# A nanobody interface with a DUF503 domain-containing protein

## The starting design

The starting design is a nanobody (VHH) modelled against two helices and an adjoining loop of its target, a DUF503 domain-containing protein from Bacteria candidate phyla. All structures and outcomes here are computed rather than measured, and real binding may differ.

Target sequence: MRVATARITLRLPQTSSLKDKRRILKSLIARVKHEFNVSISEVDELDNRRMAVLGVAFVSNDGQLNQRVIHRLVALIGHDPEILVEDSQSEVF

Starting nanobody: QVQLVESGGGLVQPGGSLRLSCAASGIILVTSDAGWYRQAPGKQRELVARSEIPYKINYADSVKGRFTISRDNDKSTVYLQMNSLKPEDTAVYYCNIEYYNPRSGRFEDSWGQGTQVTVSS

In silico complex, binder last:
């Protein structure tokens, strides 16, 4: 059994308030949870209206599967026109 | 339910062009790998072009420089632009989508029914 994690850094260049940021992230997280069997939440930059860091975790027994899932998850996030994916780092424990 | 519908095939003269379309429903294309395969009578199905997430594109050597795979993620449609067609390109062309199924936790394939391309004088 392995736990795969990812740390995804986002920019939200058009967001005018923390309330706007939280609304955007709530919608994004719901879409990710609908399409992927993962745990996801905001884990850093909580007080920054122009940035967010999302933490992702899921159980896996295949490192190649982990990379494929993370790539598709990042592609879904980057498809949102209000979001720019700045960085994506993953680990397996 | 994933469904793939190919269109755009037909009869064309050598040197001509066709654009194949594959309309996908029941999946999110931006998170999927997509490709075109072909099968001529009496031959095995072979890869023509494949677009893999995040941005890898592969072509069969026989079509490089002549064919271009592309996608419109908002319309859930995959395209194959075929230029400089030759008689040896005659085949049934199949769309393939490989997607992640969150219920099974696995990558799964879906195939279209195929569209005929015939290149002859």
């Amino acid at each position: 059994m392995r736990v795969a994690t990812a740390r995804i850094t986002l920019r939200l260049p058009q967001t005018s308030s923390l309330k706007d940021k939280r609304r955007i992230l709530k919608s994004l997280i719901a879409r990710v949870k609908h399409e992927f069997n993962v745990s996801i939440s905001e884990v850093d930059e909580l007080d920054n209206r122009r940035m967010a860091v999302l933490g992702v975790a899921f159980v896996s027994n295949d490192g190649q599967l982990n990379q494929r899932v993370i790539h598709r998850l990042v592609a879904l996030i980057g498809h949102d026109p209000e979001i720019l994916v700045e960085d994506s780092q993953s680990e397996v424990f | 339910q994933v469904q793939l519908v190919e269109s755009g095939g037909g009869l064309v003269q050598p040197g001509g062009s066709l654009r194949l379309s594959c309309a996908a429903s029941g999946i999110i294309l931006v998170t999927s790998d997509a490709g075109w395969y072909r099968q001529a009578p009496g031959k095995q199905r072979e890869l023509v072009a494949r677009s893999e997430i995040p941005y890898k594109i592969n072509y069969a050597d026989s079509v490089k420089g002549r064919f271009t795979i592309s996608r419109d993620n908002d319309k859930s449609t995959v395209y194959l632009q075929m230029n400089s067609l030759k008689p040896e390109d005659t085949a049934v062309y199949y769309c393939n989508i490989e997607y992640y199924n969150p219920r099974s936790g696995r990558f799964e394939d879906s195939w279209g029914q195929g569209t005929q391309v015939t290149v002859s004088s």

Residues are numbered sequentially along each chain, without an antibody numbering scheme. In the binder's CDR1, Ile28 rests against target Glu35 and Leu76, Val30 against target His79, and Thr31 against target Phe36, Arg72 and Leu76. In CDR2, Ile53 and Pro54 cover target His71. In CDR3, Tyr100 and Pro102 meet target Phe36, while Phe107 lies along the helix bearing target Arg68 and Arg72. Binder Glu98 and Asp33 form salt bridges with these arginines, respectively.

## The helix around target Arg72

Trial 1, I53V, ranks about level with the starting design and is not kept. Binder Val53 touches target His71 and Arg72 just as isoleucine does, so the extra methyl group appears to matter little.

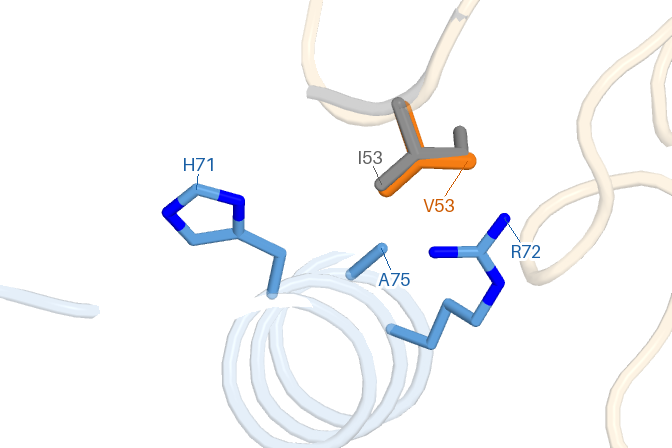
I53V beside target His71, Arg72 and Ala75, with the old side chain in gray, the new one in orange and target residues in blue. Only one of the repeated predictions is pictured each time, with dashes for its possible hydrogen bonds; a bond that most other predictions lack is treated as absent in the text.

Trial 2, I28L+D33N+I53P+G105D, is a large predicted loss. The variant has no reliable placement, so its contacts are unknown. Neutral asparagine cannot keep the salt bridge from binder Asp33 to target Arg72, which is one plausible cost, but the other mutations may also contribute.

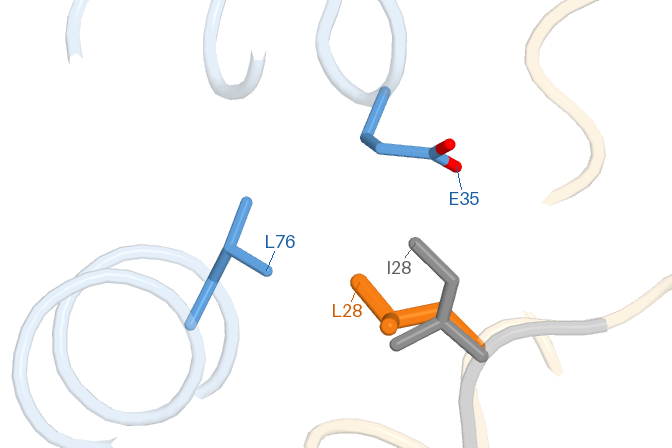
I28L near target Glu35 and Leu76, with the variant overlaid on the earlier pose.

Trial 3, F107W, is predicted to bind far worse. Binder Phe107 fits among target Leu65, Arg68, Val69 and Arg72, and with tryptophan there the model finds no convincing complex. The larger ring system is probably too bulky for this site.

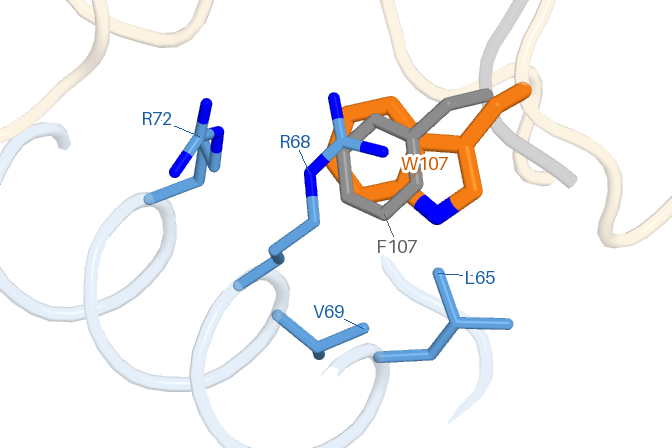
F107W with target Leu65, Arg68, Val69 and Arg72.

Trial 4, T31D+D33Y+Y100H+F107Q, ranks far lower. Binder Tyr100 and Phe107, both against target Val69, give way to more polar residues, while the acid at binder position 33 is removed and another appears at 31, formerly beside target Phe36 and Leu76. Any of these could explain why the pose becomes uncertain.

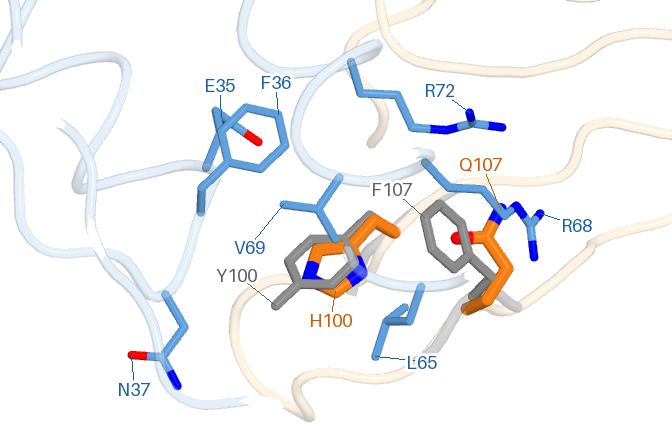
F107Q and Y100H overlaid on the earlier pose, near target Phe36, Leu65, Arg68, Val69 and Arg72.

Trial 5, I53K+P54M, is expected to hurt severely. Binder Ile53 and Pro54 offer compact nonpolar surfaces to target His71, and their replacements yield no dependable pose. Lysine may be repelled by target Arg72, or the loop may need proline's rigidity.

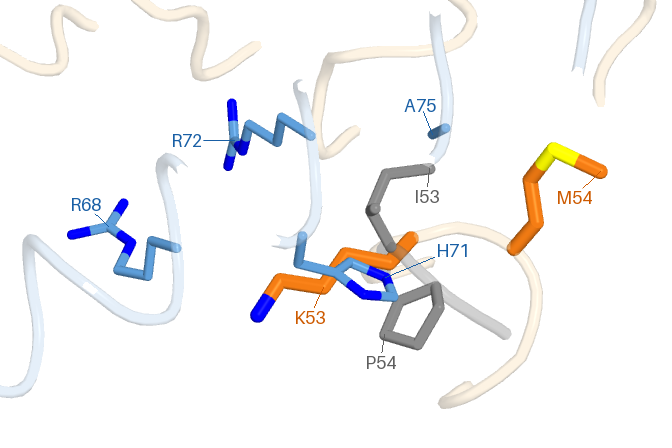
I53K and P54M with target Arg68, His71, Arg72 and Ala75.

Trial 6, F107L, is a predicted gain and becomes the best design so far. Binder Leu107 retains contact with target Leu65, Arg68 and Arg72 but no longer reaches Val69. Elsewhere, binder Glu98 gains a salt bridge to target Arg72 and binder Tyr100 a hydrogen bond to the backbone of target Asn37, while binder Ile28 leaves target Leu76. The smaller side chain may let CDR3 settle into better polar contacts.

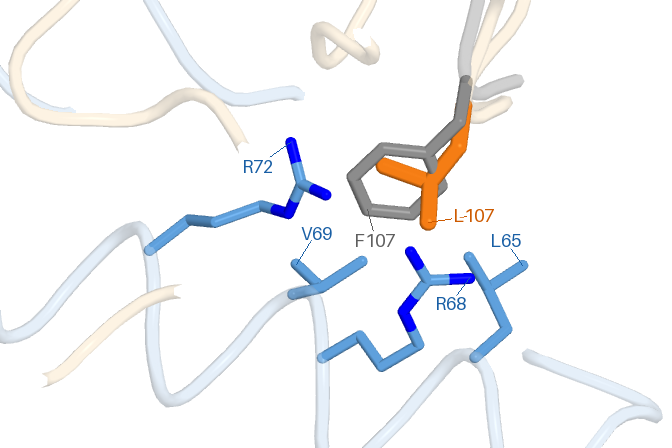
F107L with target Leu65, Arg68, Val69 and Arg72.

## The loop at target Phe36 and its surroundings

Trial 7, S32Y+P102G, ranks far below the best design so far. Binder Ser32 only grazes target Arg72, whereas binder Pro102 lies against target Glu35 and Phe36. The variant cannot be placed with confidence, perhaps because glycine removes packing and loosens CDR3, or because tyrosine crowds CDR1.

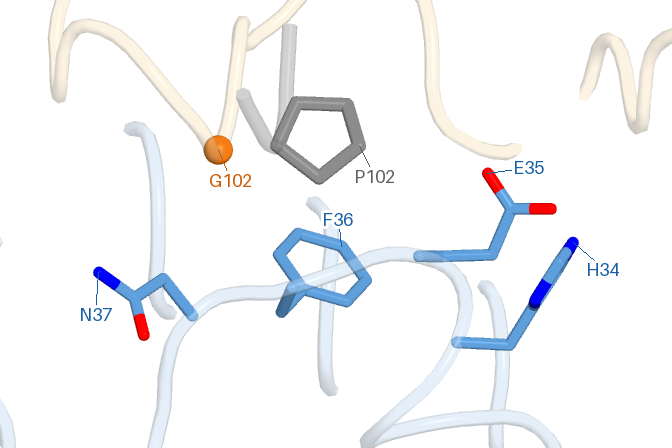
P102G with target His34, Glu35, Phe36 and Asn37.

Trial 8, Y100F+P102I, is predicted to stabilize the complex, and both mutations are carried forward. Binder Phe100 gives up tyrosine's backbone hydrogen bond to target Asn37 and its contact with Glu35, but keeps target Phe36 and Val69 and now packs against Asn37 and Phe58. Binder Ile102 adds target Asn37 to the contacts proline made. Broader nonpolar packing seems to outweigh the lost bond, although neither mutation is tested alone.

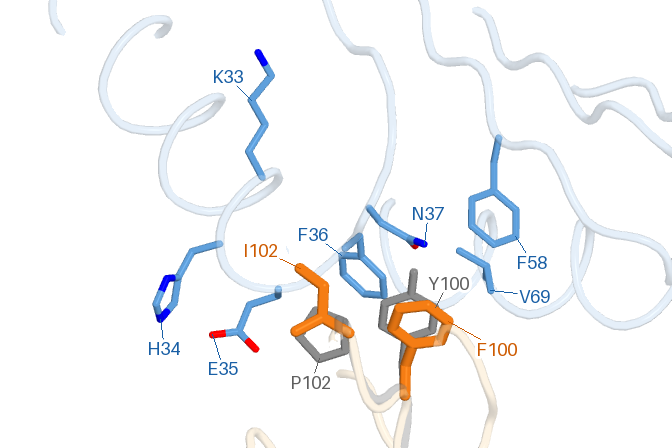
Y100F and P102I with target Glu35, Phe36, Asn37, Phe58 and Val69.

Trial 9, I28R+V30E+D33Q+P54V, is a steep predicted loss. No trustworthy pose emerges. Charges replace binder Ile28 and Val30, which touch target Glu35 and His79, and valine replaces the proline against target His71. Binder Asp33 by now pairs with both target Arg68 and Arg72, so neutralizing it may also be costly.

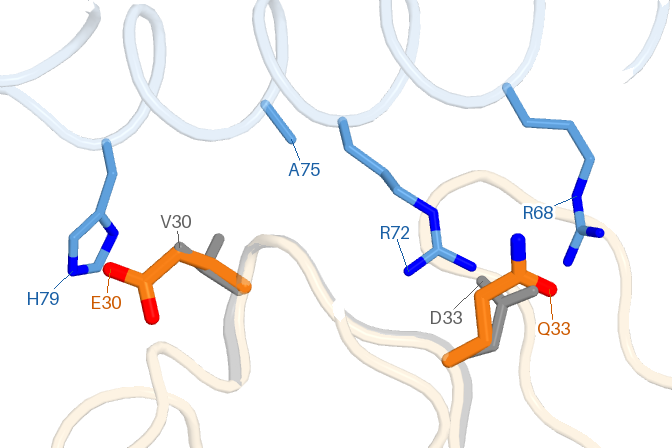
D33Q and V30E overlaid on the earlier pose, near target Arg68, Arg72, Ala75 and His79.

Trial 10, Y99R+F100N, is predicted to bind much worse. Binder Asn100 still touches target Phe36 and forms a hydrogen bond to the backbone of Glu35, but loses the packing against target Asn37, Phe58 and Val69. Binder position 99 only skims target Arg72 before and after, while binder Thr31 loses its backbone hydrogen bond to that arginine. Removal of the aromatic ring is a likely cause, though the added positive charge may share the blame.

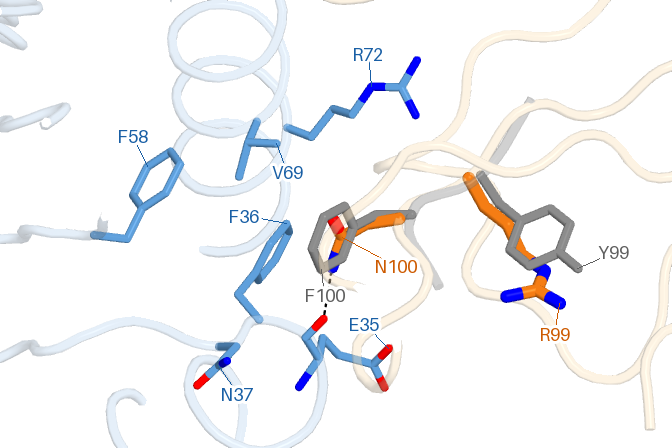
F100N and Y99R with target Glu35, Phe36, Asn37, Phe58, Val69 and Arg72.

## CDR1 and CDR3 around the target arginines

Trial 11, T31S+S32T+F100Y+L107Y, ranks far lower. The nanobody's position becomes uncertain, leaving no new contacts to inspect. Tyrosine restores a hydroxyl at binder position 100 and puts a large ring at 107, where leucine meets target Leu65, Arg68 and Arg72. Crowding there would agree with F107W, but the CDR1 mutations cannot be excluded.

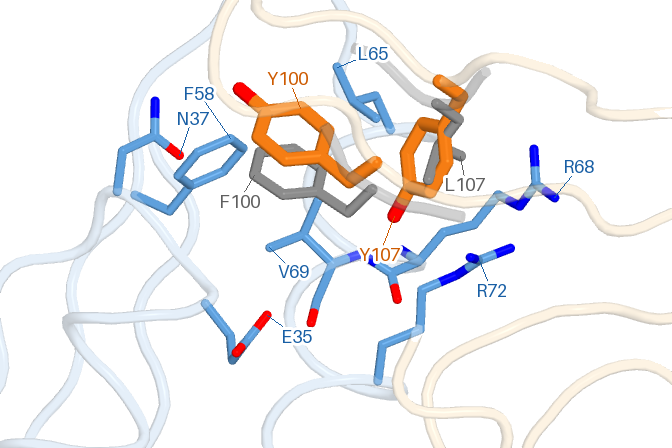
F100Y and L107Y overlaid on the earlier pose, near target Asn37, Phe58, Leu65, Arg68 and Arg72.

Trial 12, T31A+G105S, is expected to help, and the pair is kept. Binder Ala31 still touches target Arg72, but lacks threonine's backbone hydrogen bond to it and the packing against target Phe36 and Leu76. Binder Ser105 forms a hydrogen bond with target Asn37, which glycine hardly reached. That bond may offset the thinner CDR1 contact, but the separate effects are unknown.

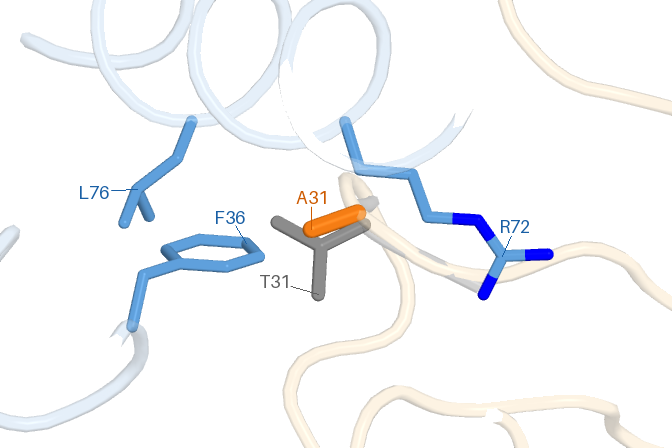
T31A with target Phe36, Arg72 and Leu76.

Trial 13, E98I+L107Y, is predicted to destabilize the complex greatly. Isoleucine cannot replace the salt bridges from binder Glu98 to target Arg68 and Arg72, and tyrosine again enlarges binder position 107. Either could account for the absence of a credible pose.

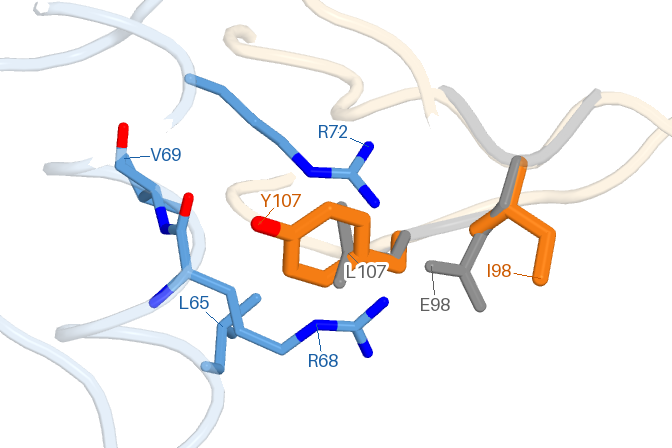
L107Y and E98I overlaid on the earlier pose, near target Leu65, Arg68, Val69 and Arg72.

Trial 14, L107F, ranks lower, so leucine stays. Binder Phe107 regains target Val69 and binder Ala31 gains a backbone hydrogen bond to target Arg72, while binder Pro54 loses target His71. These contacts do not clearly explain the result, but leucine now outranks phenylalanine in two different backgrounds.

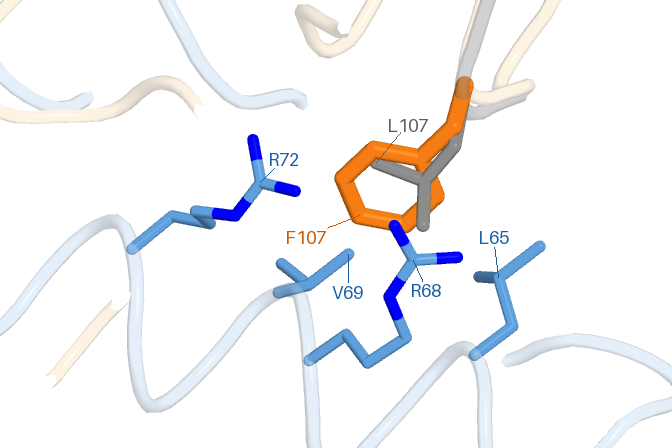
L107F with target Leu65, Arg68, Val69 and Arg72.

## The helical face from target Leu65 to His79

Trial 15, I28V+A31I+I53V+Y55P, is predicted to bind better and becomes the best design so far. Binder Ile31 extends beyond alanine's reach to target Glu35, Phe36 and Leu76, and recovers the backbone hydrogen bond to Arg72. Binder Val28 keeps target Glu35, while binder Val53 keeps target Arg72 but leaves His71 and Ala75. Binder Val30 loses target Leu76, and binder position 55 makes no consistent contact before or after. Better filling at position 31 is a reasonable explanation, though no variant isolates it.

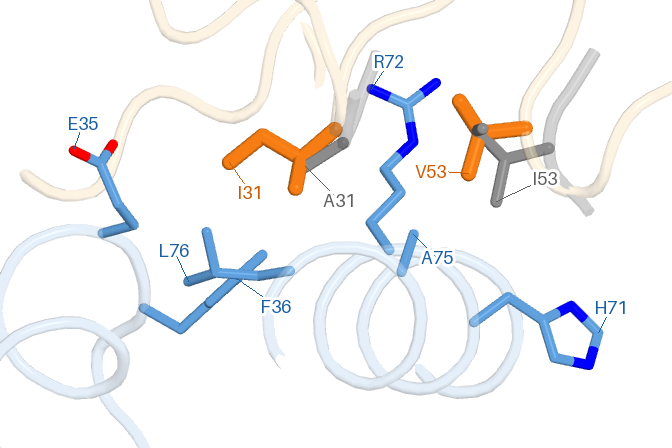
A31I and I53V with target Glu35, Phe36, His71, Arg72, Ala75 and Leu76.

Trial 16, L107K, is a large predicted loss. Binder Leu107 lies against target Leu65, Arg68 and Arg72, and the lysine variant has no well-defined pose. A positive charge probably suits neither the target's leucine nor its arginines.

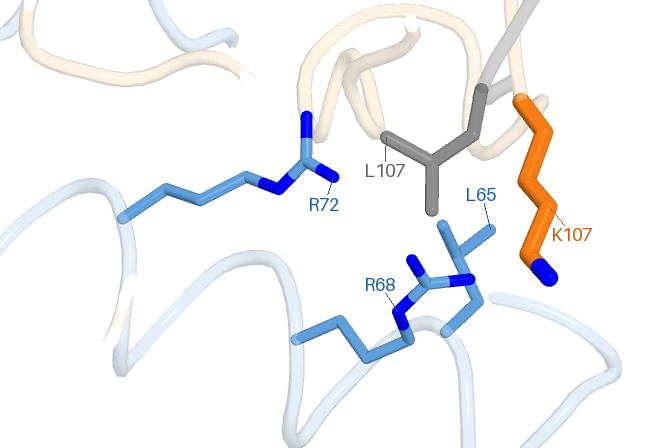
L107K overlaid on the earlier pose, near target Leu65, Arg68 and Arg72.

Trial 17, V30I+S32T, is expected to hurt badly. Binder Val30 touches target His79, and binder Ser32 makes only marginal contact with target Arg72. Each mutation adds just a methyl group, yet the placement becomes unreliable. The contacts do not explain so large an effect.

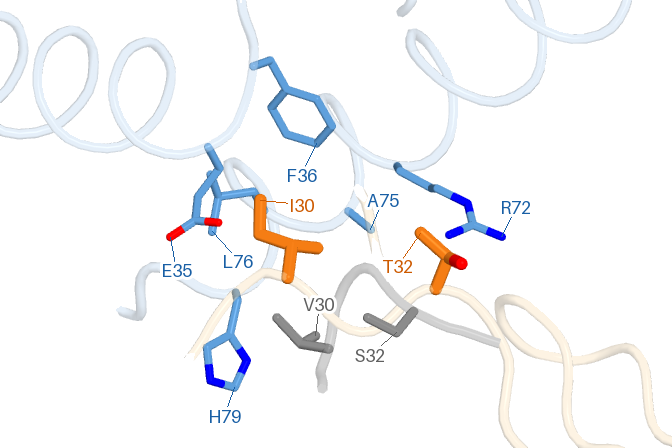
V30I and S32T overlaid on the earlier pose, near target Arg72, Ala75, Leu76 and His79.

Trial 18, S32A, leaves the ranking essentially unchanged, and serine is retained. Binder Ala32 brushes target Arg72 as lightly as serine does, suggesting that the hydroxyl contributes little.

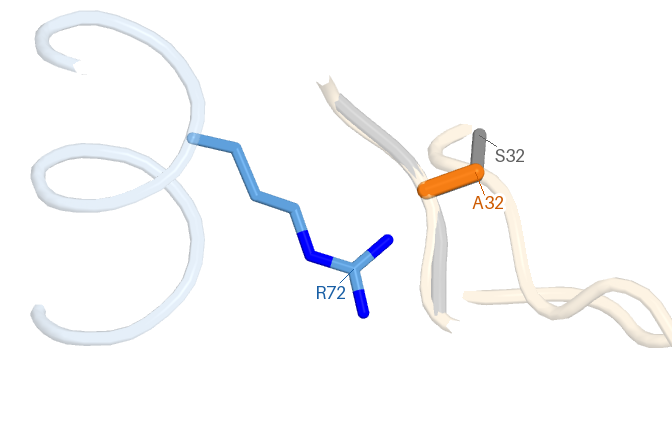
S32A beside target Arg72.

## The interface as a whole

The best design overall comes from trial 15 and ranks far higher than the start, with a confidently predicted interface. Relative to the start, it carries I28V+T31I+I53V+Y55P+Y100F+P102I+G105S+F107L.

Final nanobody: QVQLVESGGGLVQPGGSLRLSCAASGIVLVISDAGWYRQAPGKQRELVARSEVPPKINYADSVKGRFTISRDNDKSTVYLQMNSLKPEDTAVYYCNIEYFNIRSSRLEDSWGQGTQVTVSS

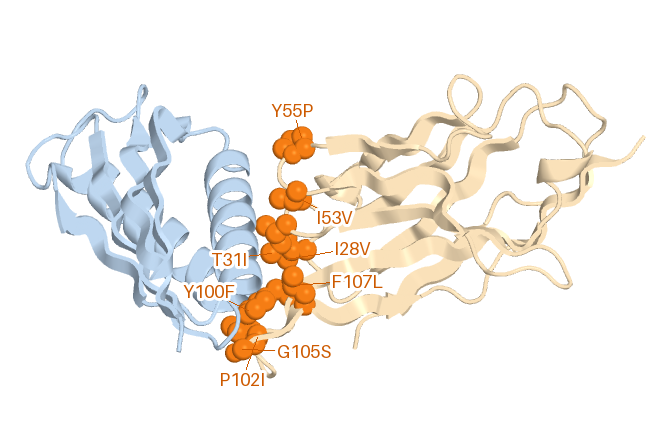
The final complex, with the target in pale blue, the binder in pale orange and side chains that differ from the start as orange spheres.

The predictions favor acidic residues facing target Arg68 and Arg72, surrounded by nonpolar side chains of suitable size. Binder Asp33 and Glu98 supply the charge, and every variant lacking either ranks far lower, although each also carries other mutations. The clearest preference is at binder position 107, where leucine outranks phenylalanine, and tryptophan and lysine are strongly disfavored.

Around target Phe36, combined mutations favor binder Phe100, Ile102 and Ile31, with binder Ser105 offering a hydrogen bond to target Asn37. At the edges, binder Val28, Val30, Val53 and Pro54 provide compact packing, and framework Asp74 forms a hydrogen bond with target His79. Binder position 53 accepts isoleucine or valine, and position 32 accepts serine or alanine.

The predictions argue against new positive charge near the target arginines and large rings at binder position 107. Less directly, they also disfavor removing the acids at binder positions 33 and 98, placing a smaller polar residue at 100, or enlarging the side chain at 32.